Substitutions in a nanobody against a bacterial UVR domain-containing protein

Target, a bacterial UVR domain-containing protein: MIKTMADSLLLLQLEKEIALLLLDKLEDLEITPERAAQIARFILHSLPDGINDEQISAIIPKLDDTFTELSGIVHQHLVCYEQKNKEITLDNVRELMQQKNFQQASELMKKYLEKKI

Starting nanobody, numbered sequentially along the chain: QVQLVETGGGLVQAGGSLRLSCAASGNISSINYAGWYRQAPGKQRELVAAIFDDGSTDYADSVQGRFTISRDNAKNAVYLQMNSLTPEDTAVYFCNAIIINYGEPPGLFSYWGQGTQVTVSS

Here is the predicted structure of the unmutated complex.
């Protein structure tokens, strides 16, 4: 159980990206070690072990409300999430079109475009 | 609907004390993270003190030993006791409270107060 929850690639990738961000900013003297520690503790508290990808995705969009240093990571997550959803939708549309289910393919594309808005 | 109300700011002489209060209202679960931030004119907003739901705290180096953050979960309130104040502590102080719902619907909800002025005269 714990290994399955710790196997969340999204959480592990996010934590690594934040750690690298903090190291880069420390090396460039853009933040103090004190500030970096404050951000790190906030992240570990906000994204504890055992949460699932749905919970993580619901929390990420607001992480930079308190610490604006996180804005780039929040933005990149949203872009990657949209790209993943787009690719999944296109694969499903392609499959439906090969089955000659053109009305269903059109509805799937419409649903995807409404979700973006 | 969570609303934050800060009180306790004002004018005080150097060496004096103030106690800031931040009360959360509305129908809320437990606050996961709360903090006091300050912003002096022409400067960036900085974290002064934070308190987590496990009771652990963080303080800015500039206030360590002089300021104490605390919370009262029954009242949904957060406090900042500020002692040995100096003119460099002059700023608008903001309360931030974060509620994280891991259930339904999942999400992070961040609330800020309007700020309270603290002015320390020499």
């Amino acid at each position: 159980m714990i290994k399955t929850m710790a196997d969340s690639l999204l959480l592990l990738q996010l934590e690594k990206e934040i750690a690298l961000l903090l190291l880069d900013k420390l090396e460039d003297l853009e933040i103090t070690p004190e500030r970096a520690a404050q951000i790190a503790r906030f992240i570990l508290h906000s994204l504890p072990d055992g949460i699932n990808d749905e919970q993580i995705s619901a929390i990420i969009p607001k992480l930079d409300d308190t610490f604006t240093e996180l804005s780039g990571i929040v933005h990149q997550h949203l872009v990657c999430y949209e790209q993943k959803n787009k690719e999944i939708t296109l694969d499903n549309v392609r499959e439906l079109m090969q089955q000659k289910n053109f009305q269903q393919a059109s509805e799937l594309m419409k649903k995807y475009l409404e979700k973006k808005i | 609907q969570v609303q934050l109300v800060e009180t306790g700011g004002g004018l005080v002489q150097a060496g004096g004390s103030l106690r800031l209060s931040c009360a959360a209202s509305g129908n809320i679960s437990s606050i996961n993270y709360a903090g006091w931030y300050r912003q002096a004119p022409g400067k960036q907003r900085e974290l002064v003190a934070a308190i987590f739901d496990d009771g652990s705290t963080d303080y800015a180096d500039s206030v360590q030993g002089r300021f104490t953050i605390s919370r009262d979960n029954a009242k949904n309130a957060v406090y900042l006791q500020m002692n040995s104040l100096t003119p460099e502590d002059t700023a608008v102080y903001f309360c931030n409270a974060i509620i994280i719902n891991y259930g339904e619907p999942p999400g992070l909800f961040s609330y800020w107060g309007q700020g309270t002025q603290v002015t320390v005269s020499s």

All structures and binding outcomes described here were computed, not measured.

1. The first variant, Y33R with I98T, ranked far lower than the starting design. The binder's Tyr33 in CDR1 and Ile98 in CDR3 had both rested against target Phe42, and the variant could not be placed reliably on the target. Charged and polar replacements probably suited that aromatic ring poorly, although neither could be blamed individually.

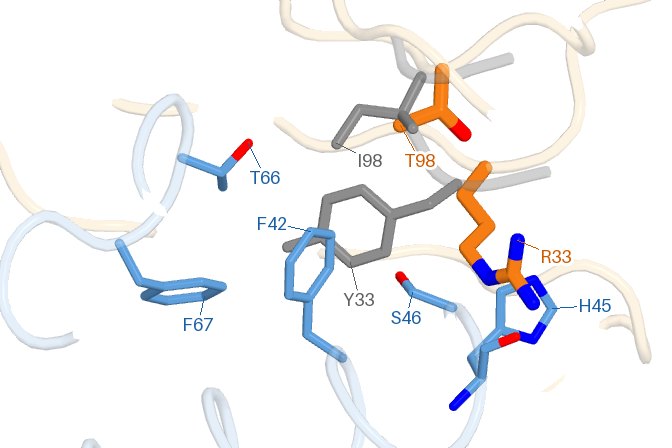
Y33R and I98T laid onto the earlier pose near target Phe42 and Thr66, with old side chains gray, new ones orange and target residues blue. The close-ups each come from a single predicted structure, whose polar contacts are dashed; some don't hold up in repeat predictions, and the text doesn't count them.

2. I98V alone ranked far better and became the running best. Where Ile98 had pressed against target Phe42, the shorter valine only grazed Phe42 and Thr66. Binder Trp112 gained a hydrogen bond to the backbone of target Asp65, while binder Glu104 came near the like-charged target Glu54. Removing a methyl group may have let the nanobody settle more comfortably.

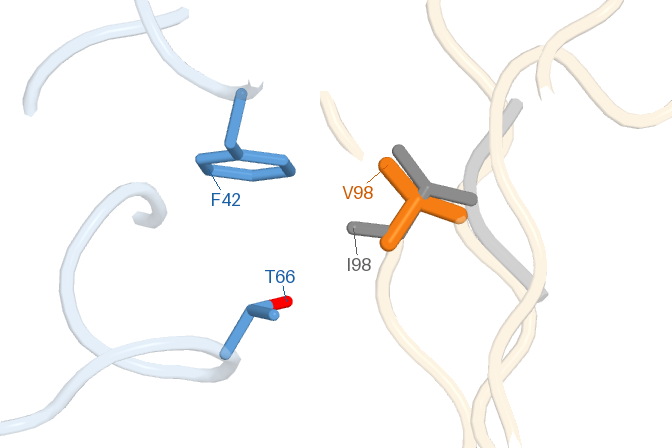
I98V beside target Phe42 and Thr66.

3. At the same position, V98L ranked far worse than the running best. Valine's light contact with target Phe42 and Thr66 gave way to an uncertain binding arrangement. Leucine is larger and branches farther from the backbone, so the order of valine, isoleucine and leucine suggested a cramped site sensitive to shape.

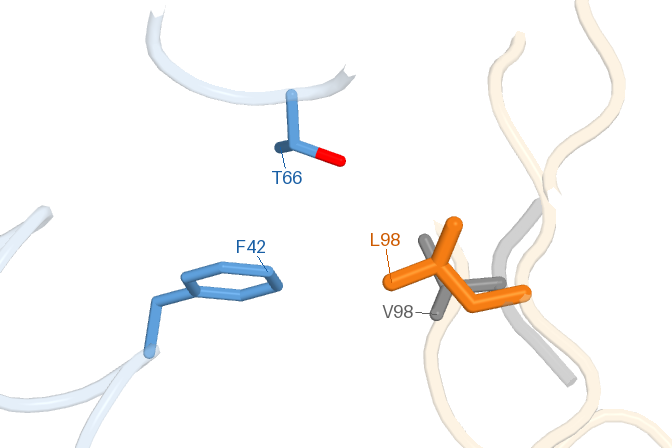
V98L with target Phe42 and Thr66.

4. Combining N96Y and N101D in CDR3 left the ranking about level, and neither was kept. Tyr96 preserved the asparagine's hydrogen bond to target Thr66 and added packing against it, while binder position 101 had no lasting contact in either form. Gains at target Phe42 and His45 may have been offset by the loss of contacts from binder Ser110 and Trp112 to target Asp65.

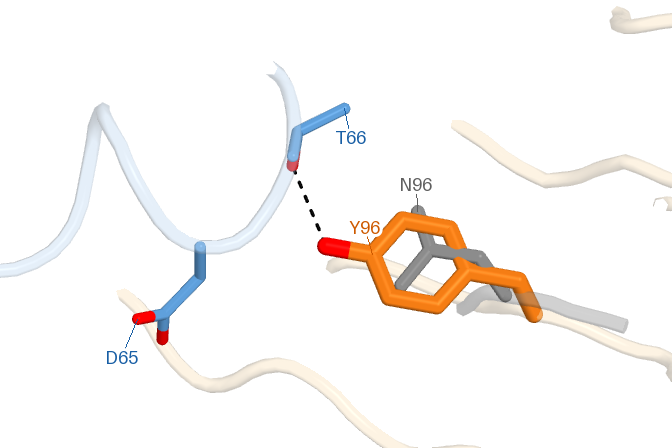
N96Y near target Asp65 and Thr66.

5. A variant carrying D54M, Y102N, P106A and L108V ranked far lower. In CDR2, binder Asp54 had only brushed target His45. In CDR3, Tyr102 had lain against target Pro48, Ile51 and Ile59, Pro106 against Glu54, Gln55 and Ala58, and Leu108 against Ile59 and Lys62. No dependable complex emerged, plausibly because shrinking these CDR3 side chains together removed much of the loop's nonpolar surface.

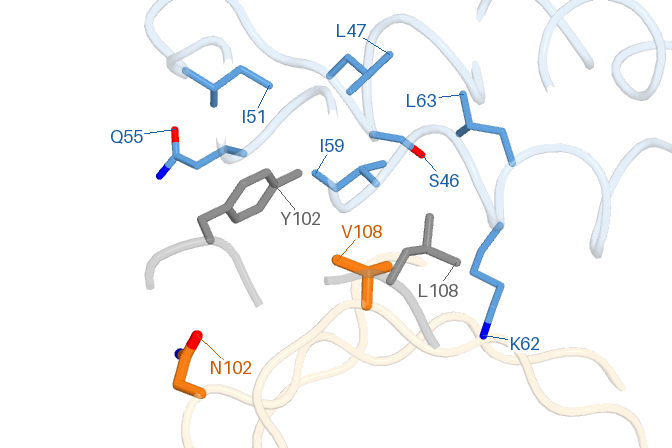
Y102N and L108V laid onto the earlier pose, near target Ile51, Gln55, Ile59 and Lys62.

6. L108F was predicted to diminish binding. Phenylalanine met the same target residues as leucine, Ile59 and Lys62. Binder Ser110 and Trp112 gained hydrogen bonds to target Asp65, but binder Asp58 lost its packing against target Arg41. The rigid ring may have shifted the nanobody at a cost to CDR2.

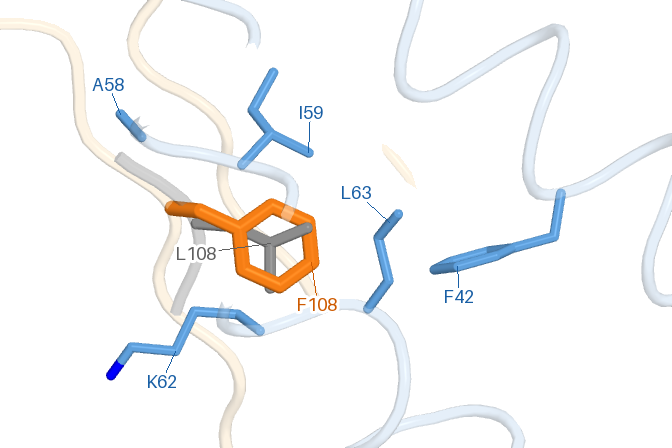
L108F beside target Ile59 and Lys62.

7. On its own, N96Y ranked about the same as the running best and was set aside. The tyrosine again retained the hydrogen bond to target Thr66 and added packing, while binder Trp112 again lost its bond to the backbone of target Asp65. The larger side chain seemed to trade contacts without a net benefit.

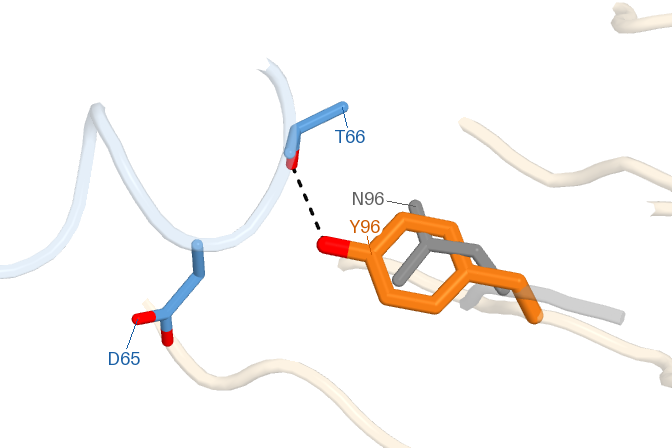
N96Y with target Asp65 and Thr66.

8. E104P and L108M, both in CDR3, ranked higher and were carried forward. Proline made no persistent target contact, but it removed a negative charge from the vicinity of target Glu54. The flexible methionine kept leucine's contacts with target Ile59 and Lys62 and also reached Phe42 and Leu63. Reduced repulsion, fuller hydrophobic packing or both could have been responsible.

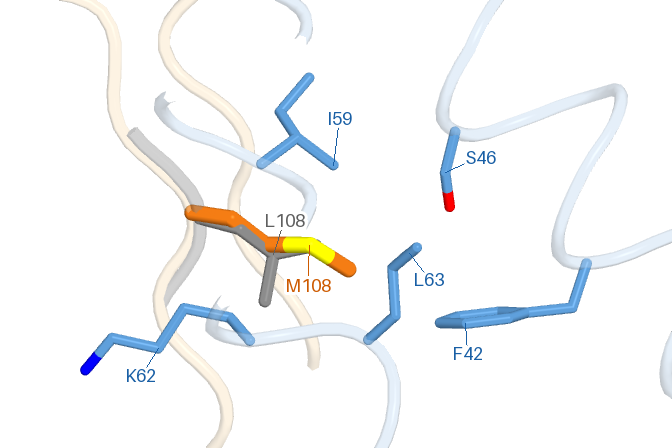
L108M among target Phe42, Ile59, Lys62 and Leu63.

9. Together, Y33L, I100G, Y102F and S110K ranked far worse than the new running best. Binder Tyr33 had touched target Phe42, Ile100 had leaned on Ser46 and Ile59, Tyr102 had hydrogen-bonded to the Ser46 backbone, and Ser110 had engaged Asp65 and Thr66. The variant's position on the target was unresolved. Glycine would remove a hydrophobic side chain and loosen CDR3, but that was only one possible cause.

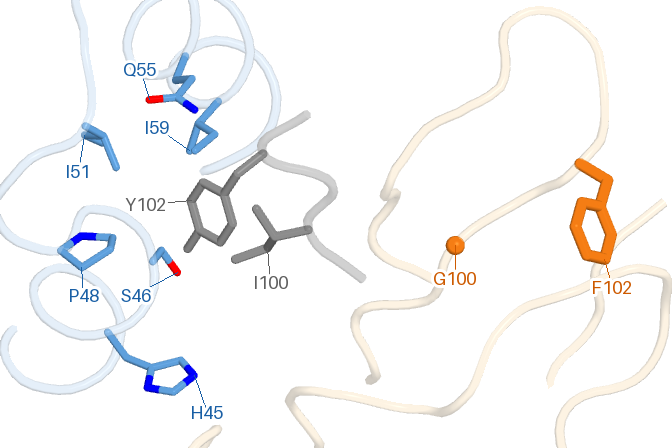
Y102F and I100G laid onto the earlier pose, near target Ser46, Pro48, Ile51 and Ile59.

10. The pair N32Y and S110N also ranked far lower. Binder Asn32 in CDR1 had bonded through its backbone to target His45, and Ser110 in CDR3 had met target Asp65 and hydrogen-bonded to Thr66. Both replacements were larger and might have crowded the interface, but with no trustworthy model of the complex, the cause remained open.

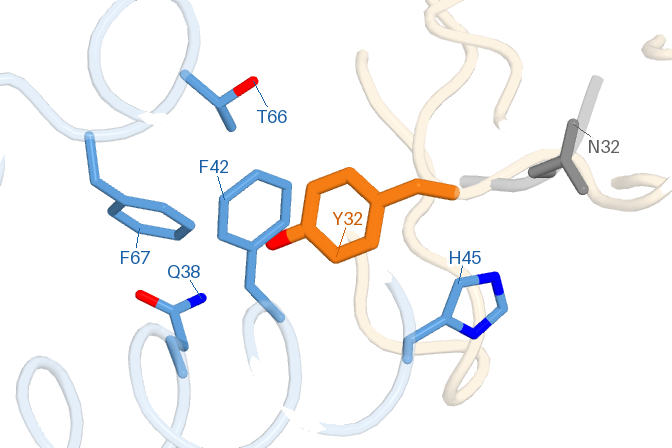
N32Y with target Phe42 and His45 among the residues drawn.

11. Y102F made little difference to the ranking, so the tyrosine stayed. Without the hydroxyl, the hydrogen bond to the backbone of target Ser46 disappeared. The ring still lay against target Pro48, Ile51 and Ile59, and the binder's backbone still bonded to target Gln55. The aromatic ring therefore appeared to matter more than its hydroxyl.

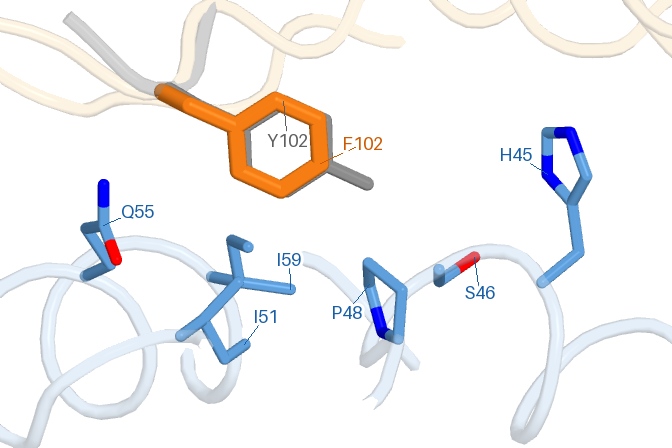
Y102F beside target Ser46, Pro48, Ile51, Gln55 and Ile59.

12. With Y33S, the design ranked far worse. Binder Tyr33 had sat against target Phe42, whereas the nanobody now adopted a different pose, with Ser33 hydrogen-bonded to target Gln13. This single substitution suggested that the tyrosine helped anchor the original arrangement, a role for which serine was probably too small and polar.

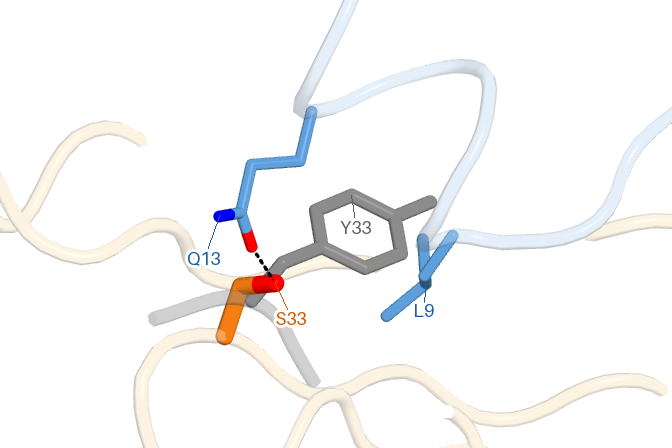
Y33S near target Leu9 and Gln13, with the old binder laid onto the new pose.

13. D58F in CDR2 was predicted to diminish binding greatly. The aspartate had lain against target Arg41, its salt-bridge partner in the starting design. Phenylalanine met target Gln38 instead, and binder Trp112 lost contact with target Thr66. A neutral ring apparently could not replace a negative charge beside the arginine.

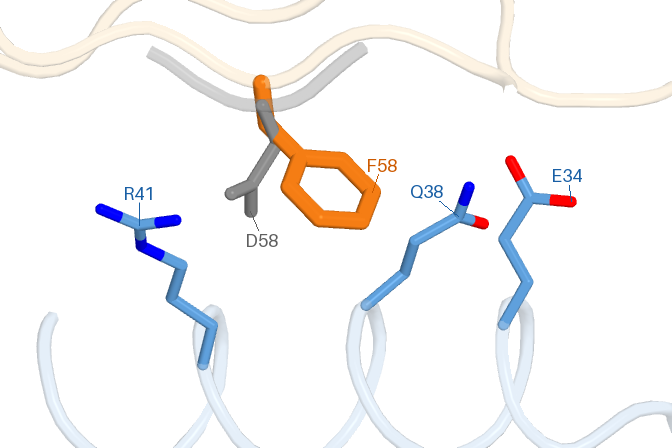
D58F near target Glu34, Gln38 and Arg41.

14. The combination of A34L, S56F, N96Y and N101D ranked better and became the running best. Binder positions 34 (CDR1) and 101 made no sustained target contact before or after. Phe56 in CDR2 gave up serine's hydrogen bond to target Arg41 and skimmed His45, while Tyr96 added packing against target Thr66. Binder Phe52, Asp54 and Asp58 gained contacts with target Phe42, His45 and Gln38, respectively. Since N96Y with N101D had been neutral in an earlier background, A34L or S56F may have contributed, perhaps indirectly, but neither was tested alone.

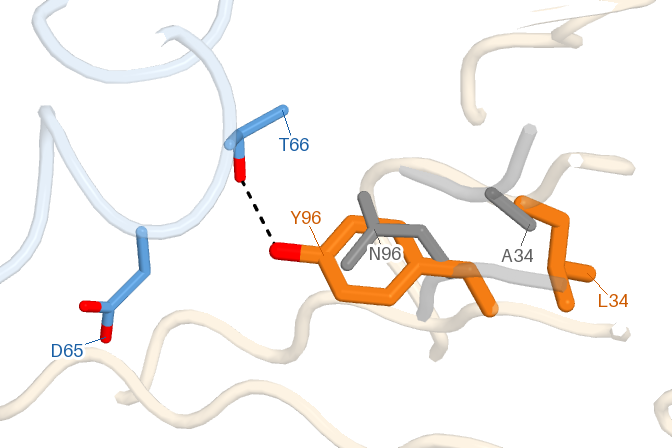
N96Y and A34L, shown with target Asp65 and Thr66.

15. Y33R with Y102L ranked lower. Arginine only grazed target Phe42, Thr66 and Phe67, where binder Tyr33 had fitted against Phe42 and Thr66. Leu102 retained contact with target Ile51 and Gln55 but lost Pro48, Ile59 and the hydrogen bond to the Ser46 backbone. Both aromatic positions thus packed less fully, and either could have caused the decline.

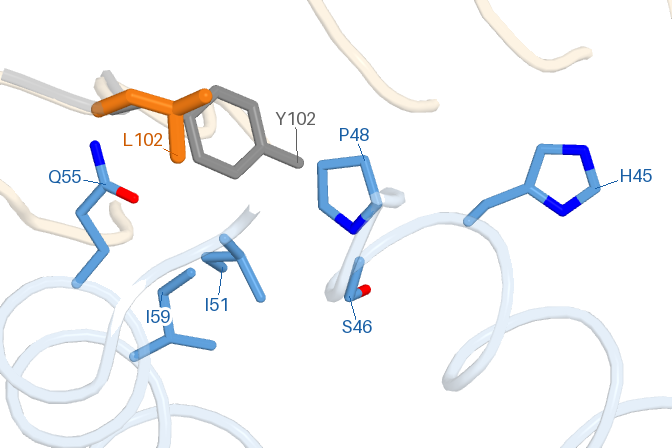
Y102L among target Ser46, Pro48, Ile51, Gln55 and Ile59.

16. D53S and M108L together ranked on a par with the running best and were not adopted. Binder Asp53 in CDR2 had faintly touched target His45, and serine made no stable contact. Leu108 held on to target Ile59 and Lys62 but lost Phe42 and Leu63. Methionine's extra reach therefore seemed dispensable, hinting that E104P mattered in variant 8, although D53S could have masked a loss.

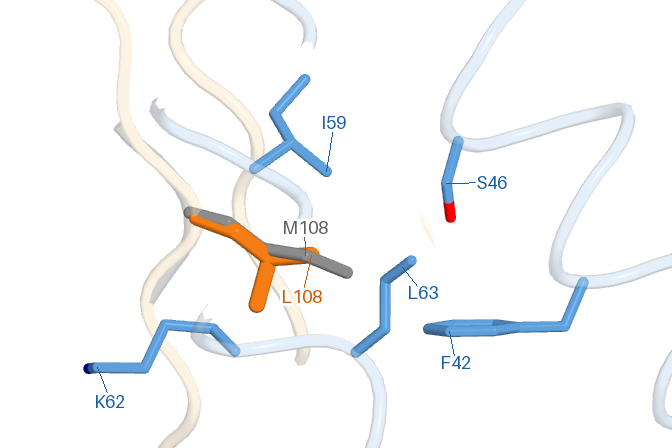
M108L near target Phe42, Ile59, Lys62 and Leu63.

The best design overall was variant 14, which ranked far higher than the start and had a confidently predicted interface. It carried A34L, S56F, N96Y, I98V, N101D, E104P and L108M.

Final sequence: QVQLVETGGGLVQAGGSLRLSCAASGNISSINYLGWYRQAPGKQRELVAAIFDDGFTDYADSVQGRFTISRDNAKNAVYLQMNSLTPEDTAVYFCYAVIIDYGPPPGMFSYWGQGTQVTVSS

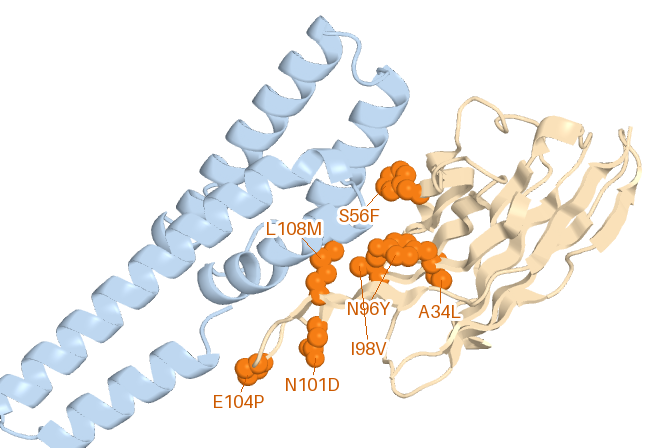
The whole final complex, with the target pale blue, the binder pale orange and side chains that differ from the start as orange spheres.

For this target, the predictions favored nonpolar cover for Phe42 and the patch around Pro48, Ile51 and Ile59. On the binder, that meant tyrosine at 33, a small valine at 98, an aromatic ring at 102, and methionine or leucine at 108. Binder Phe52, Ile100 and Pro106 also carried the interface, though none was changed alone. The predictions further favored aspartate at binder position 58, opposite target Arg41, and accepted either asparagine or tyrosine at 96 as a hydrogen-bond partner for target Thr66.

The clearest choices to avoid in the binder were serine at 33, leucine at 98, and phenylalanine at 58 or 108. Less certainly, the predictions disfavored a negative charge at 104, near target Glu54, and shrinking several CDR3 contact residues at once.